Scientist: The target is the bacterial DNA starvation/stationary phase protection protein, Dps, and the binder is a 78-residue minibinder.
Target sequence: MNTHHMRPTRIDLAPATREAMVELLNRQLADTLDLYTQTKQAHWNVTGPQFQQLHELFDELAGQLIGHLDLLAERATALGGAARGTLRMAAAVSRLPEMPAGFHDGLAVVRLLADRYAALAASTRAAIETATRAGDAATADLFTEISRALDKALWFLEAHLQA
Starting binder: SDEDEDEALEVLIEVLEDIIEEDELIEEVYRRRREEVEDEEDFDEEYYEEIEEHLEERAEADLEKLEEYLEEYERRRQ
Every structure and every verdict on binding here comes from computation; nothing has been tested at the bench.
The first round replaces a charged residue on binder helix 1 with an uncharged one, R33M. How does it fare?

Colleague: It scores far below the incumbent, which stays. In the starting model, binder R33 forms a salt bridge with target D115 and rests against it, although target R111, of like charge, is close by. M33 still touches D115 but cannot pair with its charge. Losing that salt bridge probably accounts for much of the drop. Binder R58 also loses its contact with target S94.

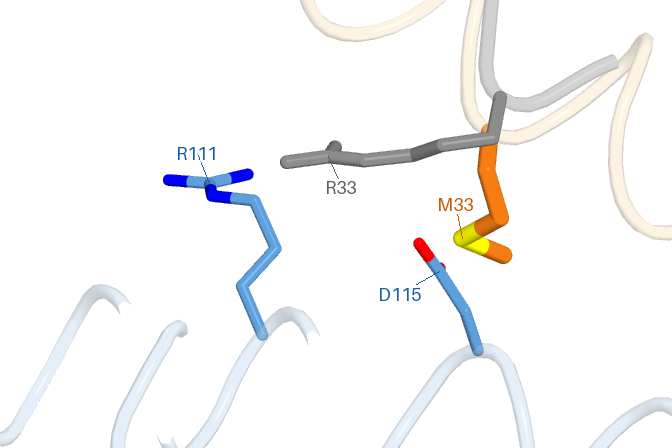
R33M on the binder, with the old side chain in gray, the new one in orange, and target residues R111 and D115 in blue. Only one of the repeated predictions is pictured each time, with dashes for its possible hydrogen bonds; a bond that most other predictions lack is treated as absent in the text.

Scientist: Next is R58Q, on binder helix 2. What does the model make of a shorter, neutral side chain there?

Colleague: It makes almost no difference, so the incumbent stays. R58's side chain hydrogen-bonds to the backbone of target A92 and lies along V93, S94 and R95. Q58 keeps the hydrogen bond and the V93 contact but gives up the other two, while binder L55 picks up R95. Glutamine is still polar, which probably helps it hold on to the backbone.

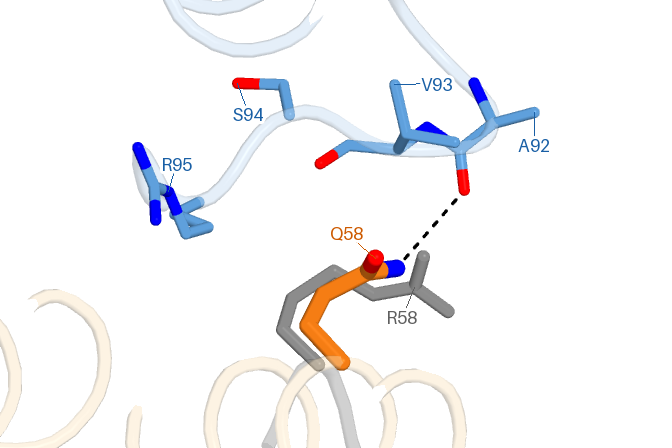
R58Q on the binder, with target residues A92, V93, S94 and R95.

Scientist: Then L16Y, on helix 1, which trades a greasy side chain for an aromatic one with a hydroxyl.

Colleague: This one is more likely to bind, by the model, and it becomes the incumbent. L16 has only a marginal contact with target R27. Y16 hydrogen-bonds to both E23 and R27 and also rests against E23. A plausible reason is that these charged neighbours suit a side chain that can hydrogen-bond, which leucine's cannot.

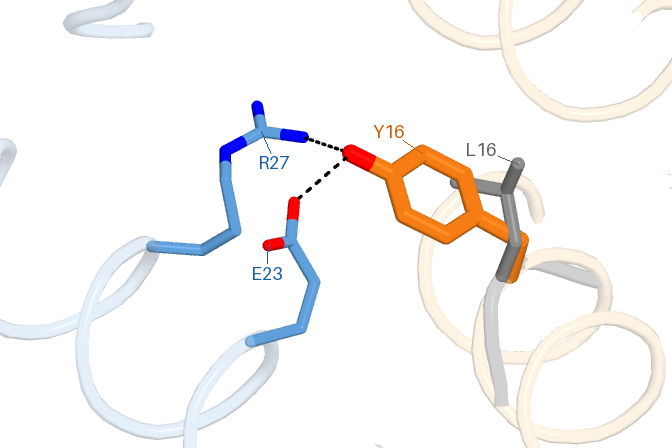
L16Y on the binder, with target residues E23 and R27.

Scientist: With Y16 in place, the next round returns to position 33 with R33F. Does an aromatic ring work there?

Colleague: The modelled interface deteriorates, and the incumbent is kept. F33 still leans on D115, but the salt bridge is gone, just as it was with methionine. Binder Y30 gains a contact with target A119, which doesn't make up for it. Both neutral replacements fall short, so the likely need at this position is positive charge facing D115.

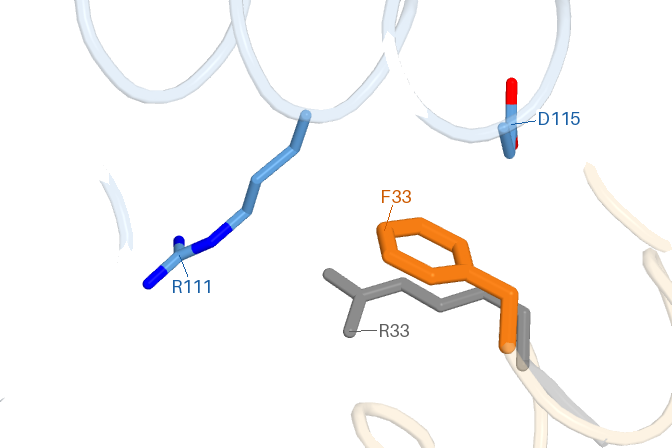
R33F on the binder, with target residues R111 and D115.

Scientist: I51K is on helix 2. I51 sits against target P97, and the substitution puts a charge there.

Colleague: It is predicted to be distinctly harmful, a large drop, so the incumbent stands. The model can't place this variant reliably against the target, so there are no new contacts to read. As an inference, a charged lysine is a poor replacement for a greasy side chain resting on a proline.

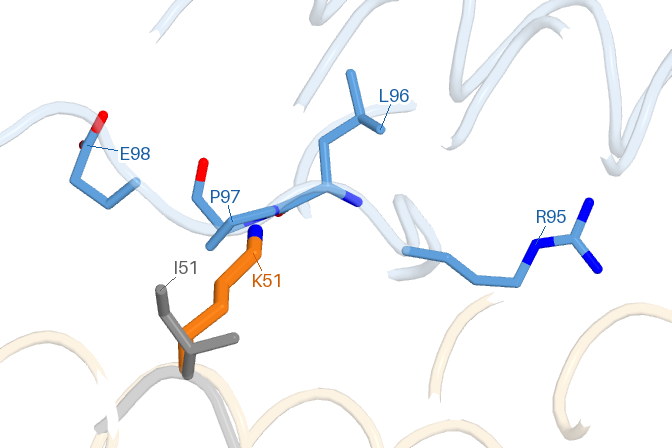
I51K laid onto the earlier design's pose, with target residues R95, L96, P97 and E98.

Scientist: D18E, on helix 1, keeps the charge and lengthens the side chain by one carbon. Is that harmless?

Colleague: No, it is expected to hurt, and the incumbent remains. D18 makes a salt bridge with target R133, and it both hydrogen-bonds to T130 and rests against it. E18 keeps the salt bridge and the T130 contact but loses the hydrogen bond. The extra length may be what costs it, since the charge is unchanged.

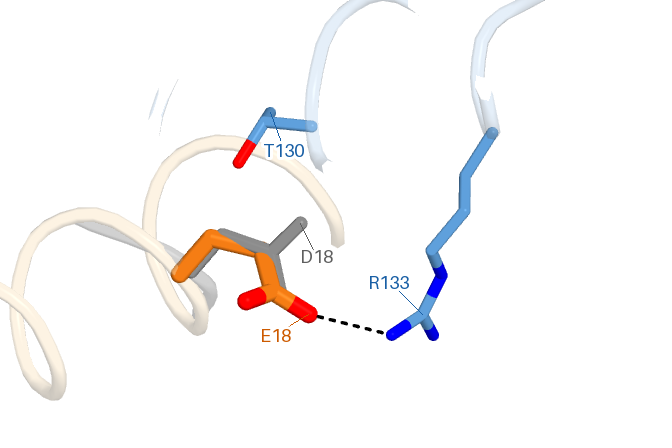
D18E on the binder, with target residues T130 and R133.

Scientist: Position 58 comes up again with R58L. This time the replacement is fully hydrophobic.

Colleague: It scores far below the incumbent, which is retained. L58 touches V93 and R95 but drops the S94 contact and the hydrogen bond to the backbone of A92. There are changes further off too: Y16 loses its hydrogen bond and contact with E23, and A8 comes away from target A16. Binder D23 gains a salt bridge with R27, and L55 gains R95. With so much moving, the contacts don't show which loss matters most.

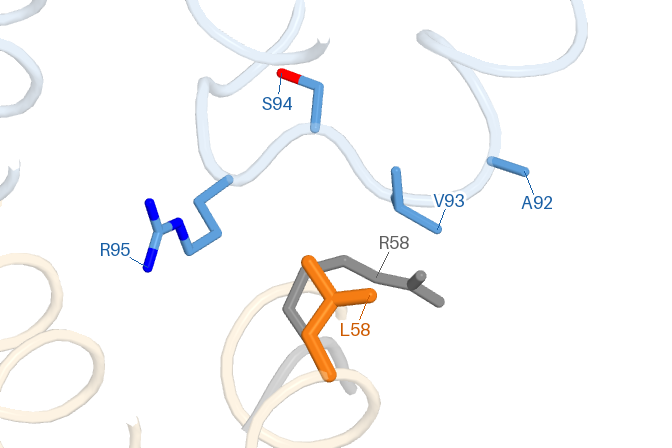
R58L on the binder, with target residues A92, V93, S94 and R95.

Scientist: L12Y is on helix 1, where L12 lies against target E19 and A20. Does a larger aromatic side chain reach more?

Colleague: It reaches more, yet it is less likely to bind, by the model, and the incumbent holds. Y12 keeps E19 and A20 and adds M1 and E23. The contacts therefore don't explain the decline. Tyrosine's greater bulk may fit poorly here, but that is only a guess.

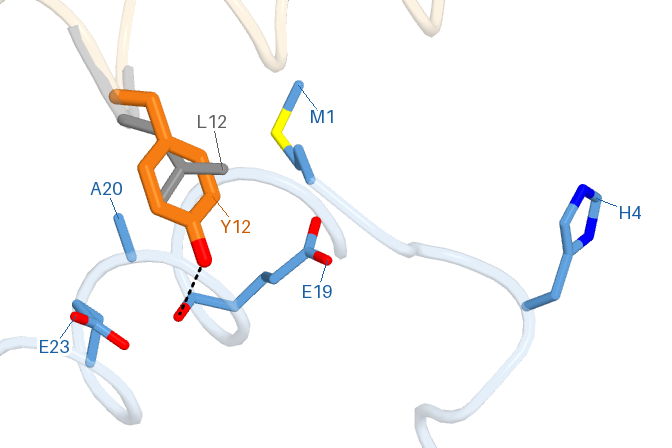
L12Y on the binder, with target residues M1, H4, E19, A20 and E23.

Scientist: I26Q is also on helix 1. I26 touches target R95 and A119, and glutamine is polar.

Colleague: The substitution is predicted to be harmful, so the incumbent carries on. Q26 keeps A119 but loses R95. Nearby, E22 loses its salt bridge with R95, V29 its contact with A118, and Y30 its contact with D115. A polar side chain is probably a weaker partner for the alanine than isoleucine is.

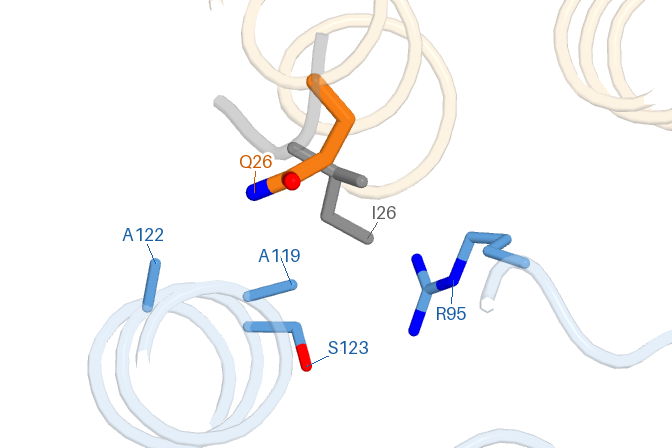
I26Q on the binder, with target residues R95, A119, A122 and S123.

Scientist: Y48W swaps one aromatic for a larger one on helix 2. What changes?

Colleague: Very little: it scores level with the incumbent, which stays. Both Y48 and W48 make only a fringe contact with target D115. V29 and Y30 each gain A119, without a visible benefit. A position this peripheral probably has little influence on the result.

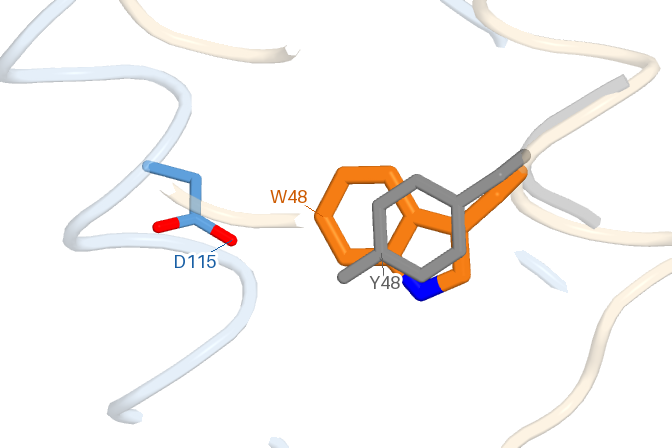
Y48W on the binder, with target residue D115.

Scientist: V15L enlarges a hydrophobic side chain on helix 1 that sits against target A20, L24 and T130.

Colleague: The prediction barely moves, and the incumbent is unchanged. L15 keeps A20 and L24, gives up T130 and gains E23. One contact replaces another, and the side chain stays hydrophobic, which is probably why nothing much happens.

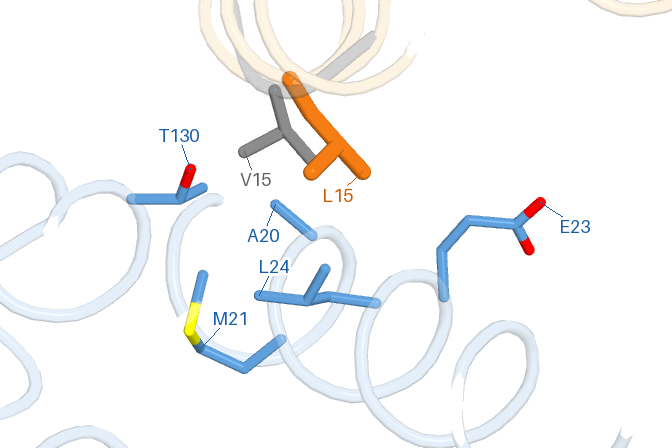
V15L on the binder, with target residues A20, M21, E23, L24 and T130.

Scientist: Y30F removes only a hydroxyl, on helix 1. Y30 rests against target P97 and D115. Is the hydroxyl needed?

Colleague: Apparently not: the modelled interface improves, and Y30F joins L16Y in the incumbent. F30 keeps P97 and D115 and adds A119, while V29 gains D115. Y30's hydroxyl makes no hydrogen bond to the target in the model, so little is given up. The less polar ring likely suits the proline and alanine better.

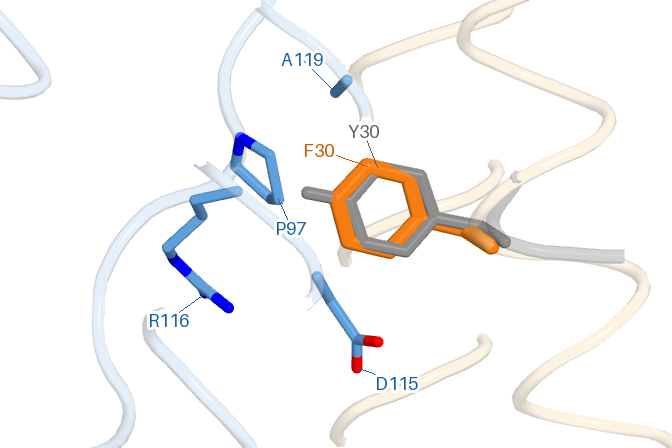
Y30F on the binder, with target residues P97, D115, R116 and A119.

Scientist: On helix 2, D62 forms a salt bridge with target R27. The next substitution is D62W.

Colleague: That one scores below the incumbent, which is kept. W62 lies against E23 and R27, but the salt bridge is lost. Binder D23 picks up a salt bridge with R27, L12 gains A16, and V15 gains M21, while E7, A8 and V11 all lose A16. The missing charge pair is a reasonable suspect, though the shifts along helix 1 could contribute.

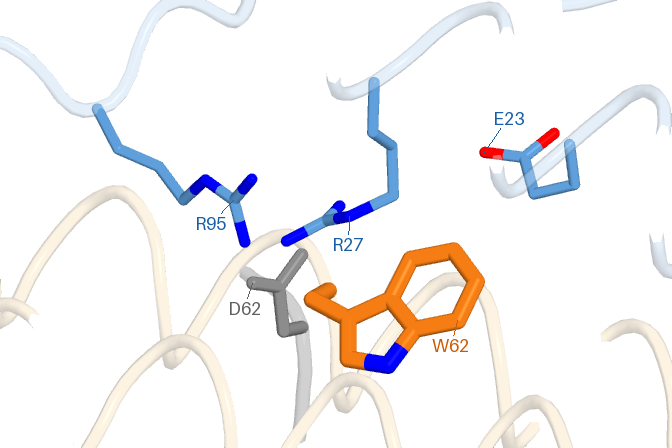
D62W on the binder, with target residues E23, R27 and R95.

Scientist: Position 15 again, now as V15I. In the current model V15 touches only T130.

Colleague: It comes out about even, so the incumbent stays. I15 lets go of T130 and touches A20 and L24 instead. As with leucine, one hydrophobic side chain seems to stand in for another here.

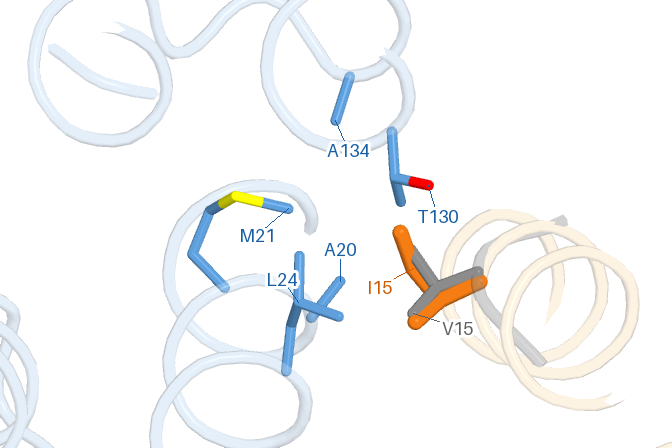
V15I on the binder, with target residues A20, M21, L24, T130 and A134.

Scientist: V29M, on helix 1, puts a longer, more flexible side chain where V29 meets target D115 and A118.

Colleague: It is predicted to be harmless but no gain, and the incumbent is left as it is. M29 keeps A118 and exchanges D115 for A119, while F30 loses its own A119 contact. The hydrophobic character is preserved, which probably keeps the balance level.

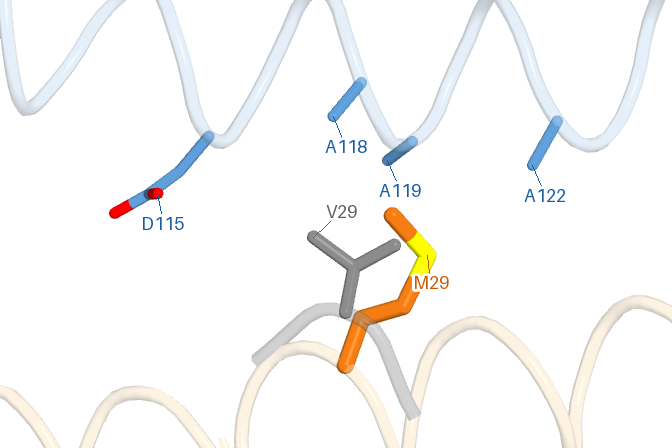
V29M on the binder, with target residues D115, A118, A119 and A122.

Scientist: I26L keeps position 26 hydrophobic and the same size, changing only where the side chain branches.

Colleague: Even so, it is less likely to bind, by the model, and the incumbent stands. L26 makes the same contacts as I26, with R95 and A119. The differences lie elsewhere: E7 loses A16, V29 loses both D115 and A118, and R33 gains a contact with like-charged R111. The altered branching may disturb the neighbours, but the contacts at position 26 itself don't explain the result.

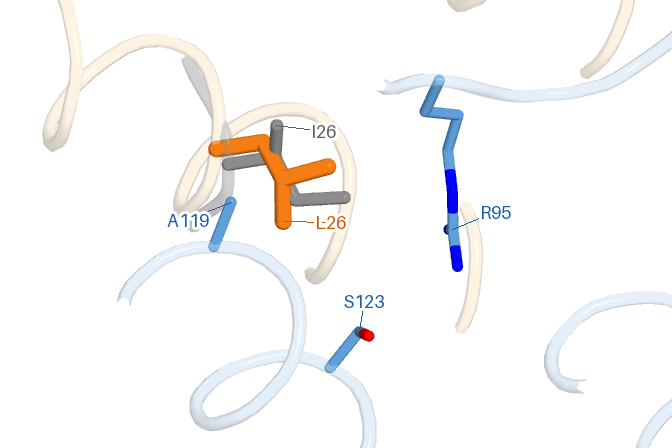
I26L on the binder, with target residues R95, A119 and S123.

Scientist: R58M gives position 58 a long, unbranched and uncharged side chain. Where does it land?

Colleague: Roughly level with the incumbent, which remains in place. M58 loses the hydrogen bond to the backbone of A92 but keeps V93, S94 and R95. That bond is therefore probably not essential by itself. Methionine may manage where leucine did not because it is long enough to keep all three loop contacts.

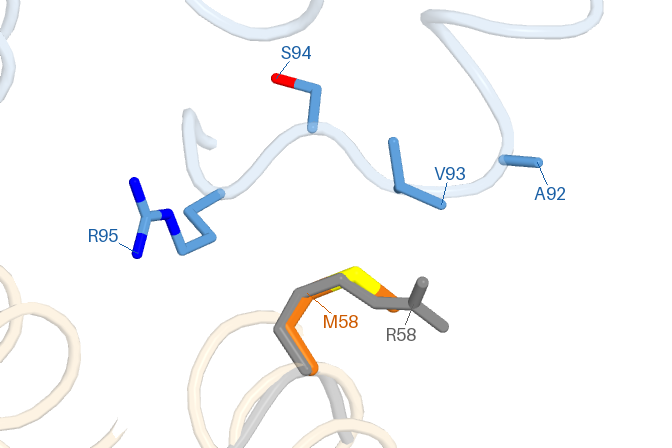
R58M on the binder, with target residues A92, V93, S94 and R95.

Scientist: So which design is the overall best?

Colleague: The one carrying L16Y/Y30F. It is predicted to be far better than the start, and each substitution raised the prediction when it was added alone.
Final binder: SDEDEDEALEVLIEVYEDIIEEDELIEEVFRRRREEVEDEEDFDEEYYEEIEEHLEERAEADLEKLEEYLEEYERRRQ

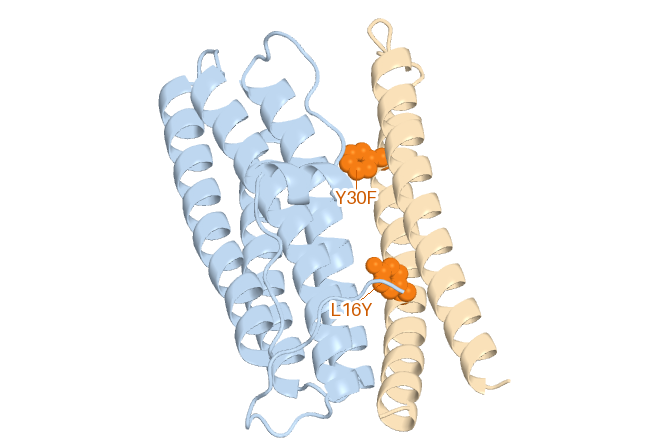
The whole final complex, with the target in pale blue, the binder in pale orange, and the side chains that differ from the start shown as orange spheres.

Scientist: What does this target want from a binder, then?

Colleague: The predictions favor charge pairs around a hydrophobic strip. On helix 1, they favor arginine at 33 to pair with target D115, since neither methionine nor phenylalanine replaces it. They favor aspartate at 18, facing T130 and R133, over the longer glutamate. An acid at 62 to meet R27 also looks worth keeping, with some doubt, because other contacts moved when it was lost.

Between those charges, the model prefers isoleucine at 26, leucine over tyrosine at 12, and a hydrophobic residue rather than lysine at 51, beside P97. Position 30 does best with a plain aromatic ring against P97, D115 and A119, and position 16 with a tyrosine that can hydrogen-bond to E23.

Some positions are forgiving: 15 and 29 accept other hydrophobic side chains, and 48 accepts tryptophan. Position 58 tolerates glutamine or methionine, but not leucine.

What to avoid, by these predictions, is removing a charge that has a partner, placing a charge against P97, or assuming that more contacts mean a better binder: L12Y gains contacts and still falls.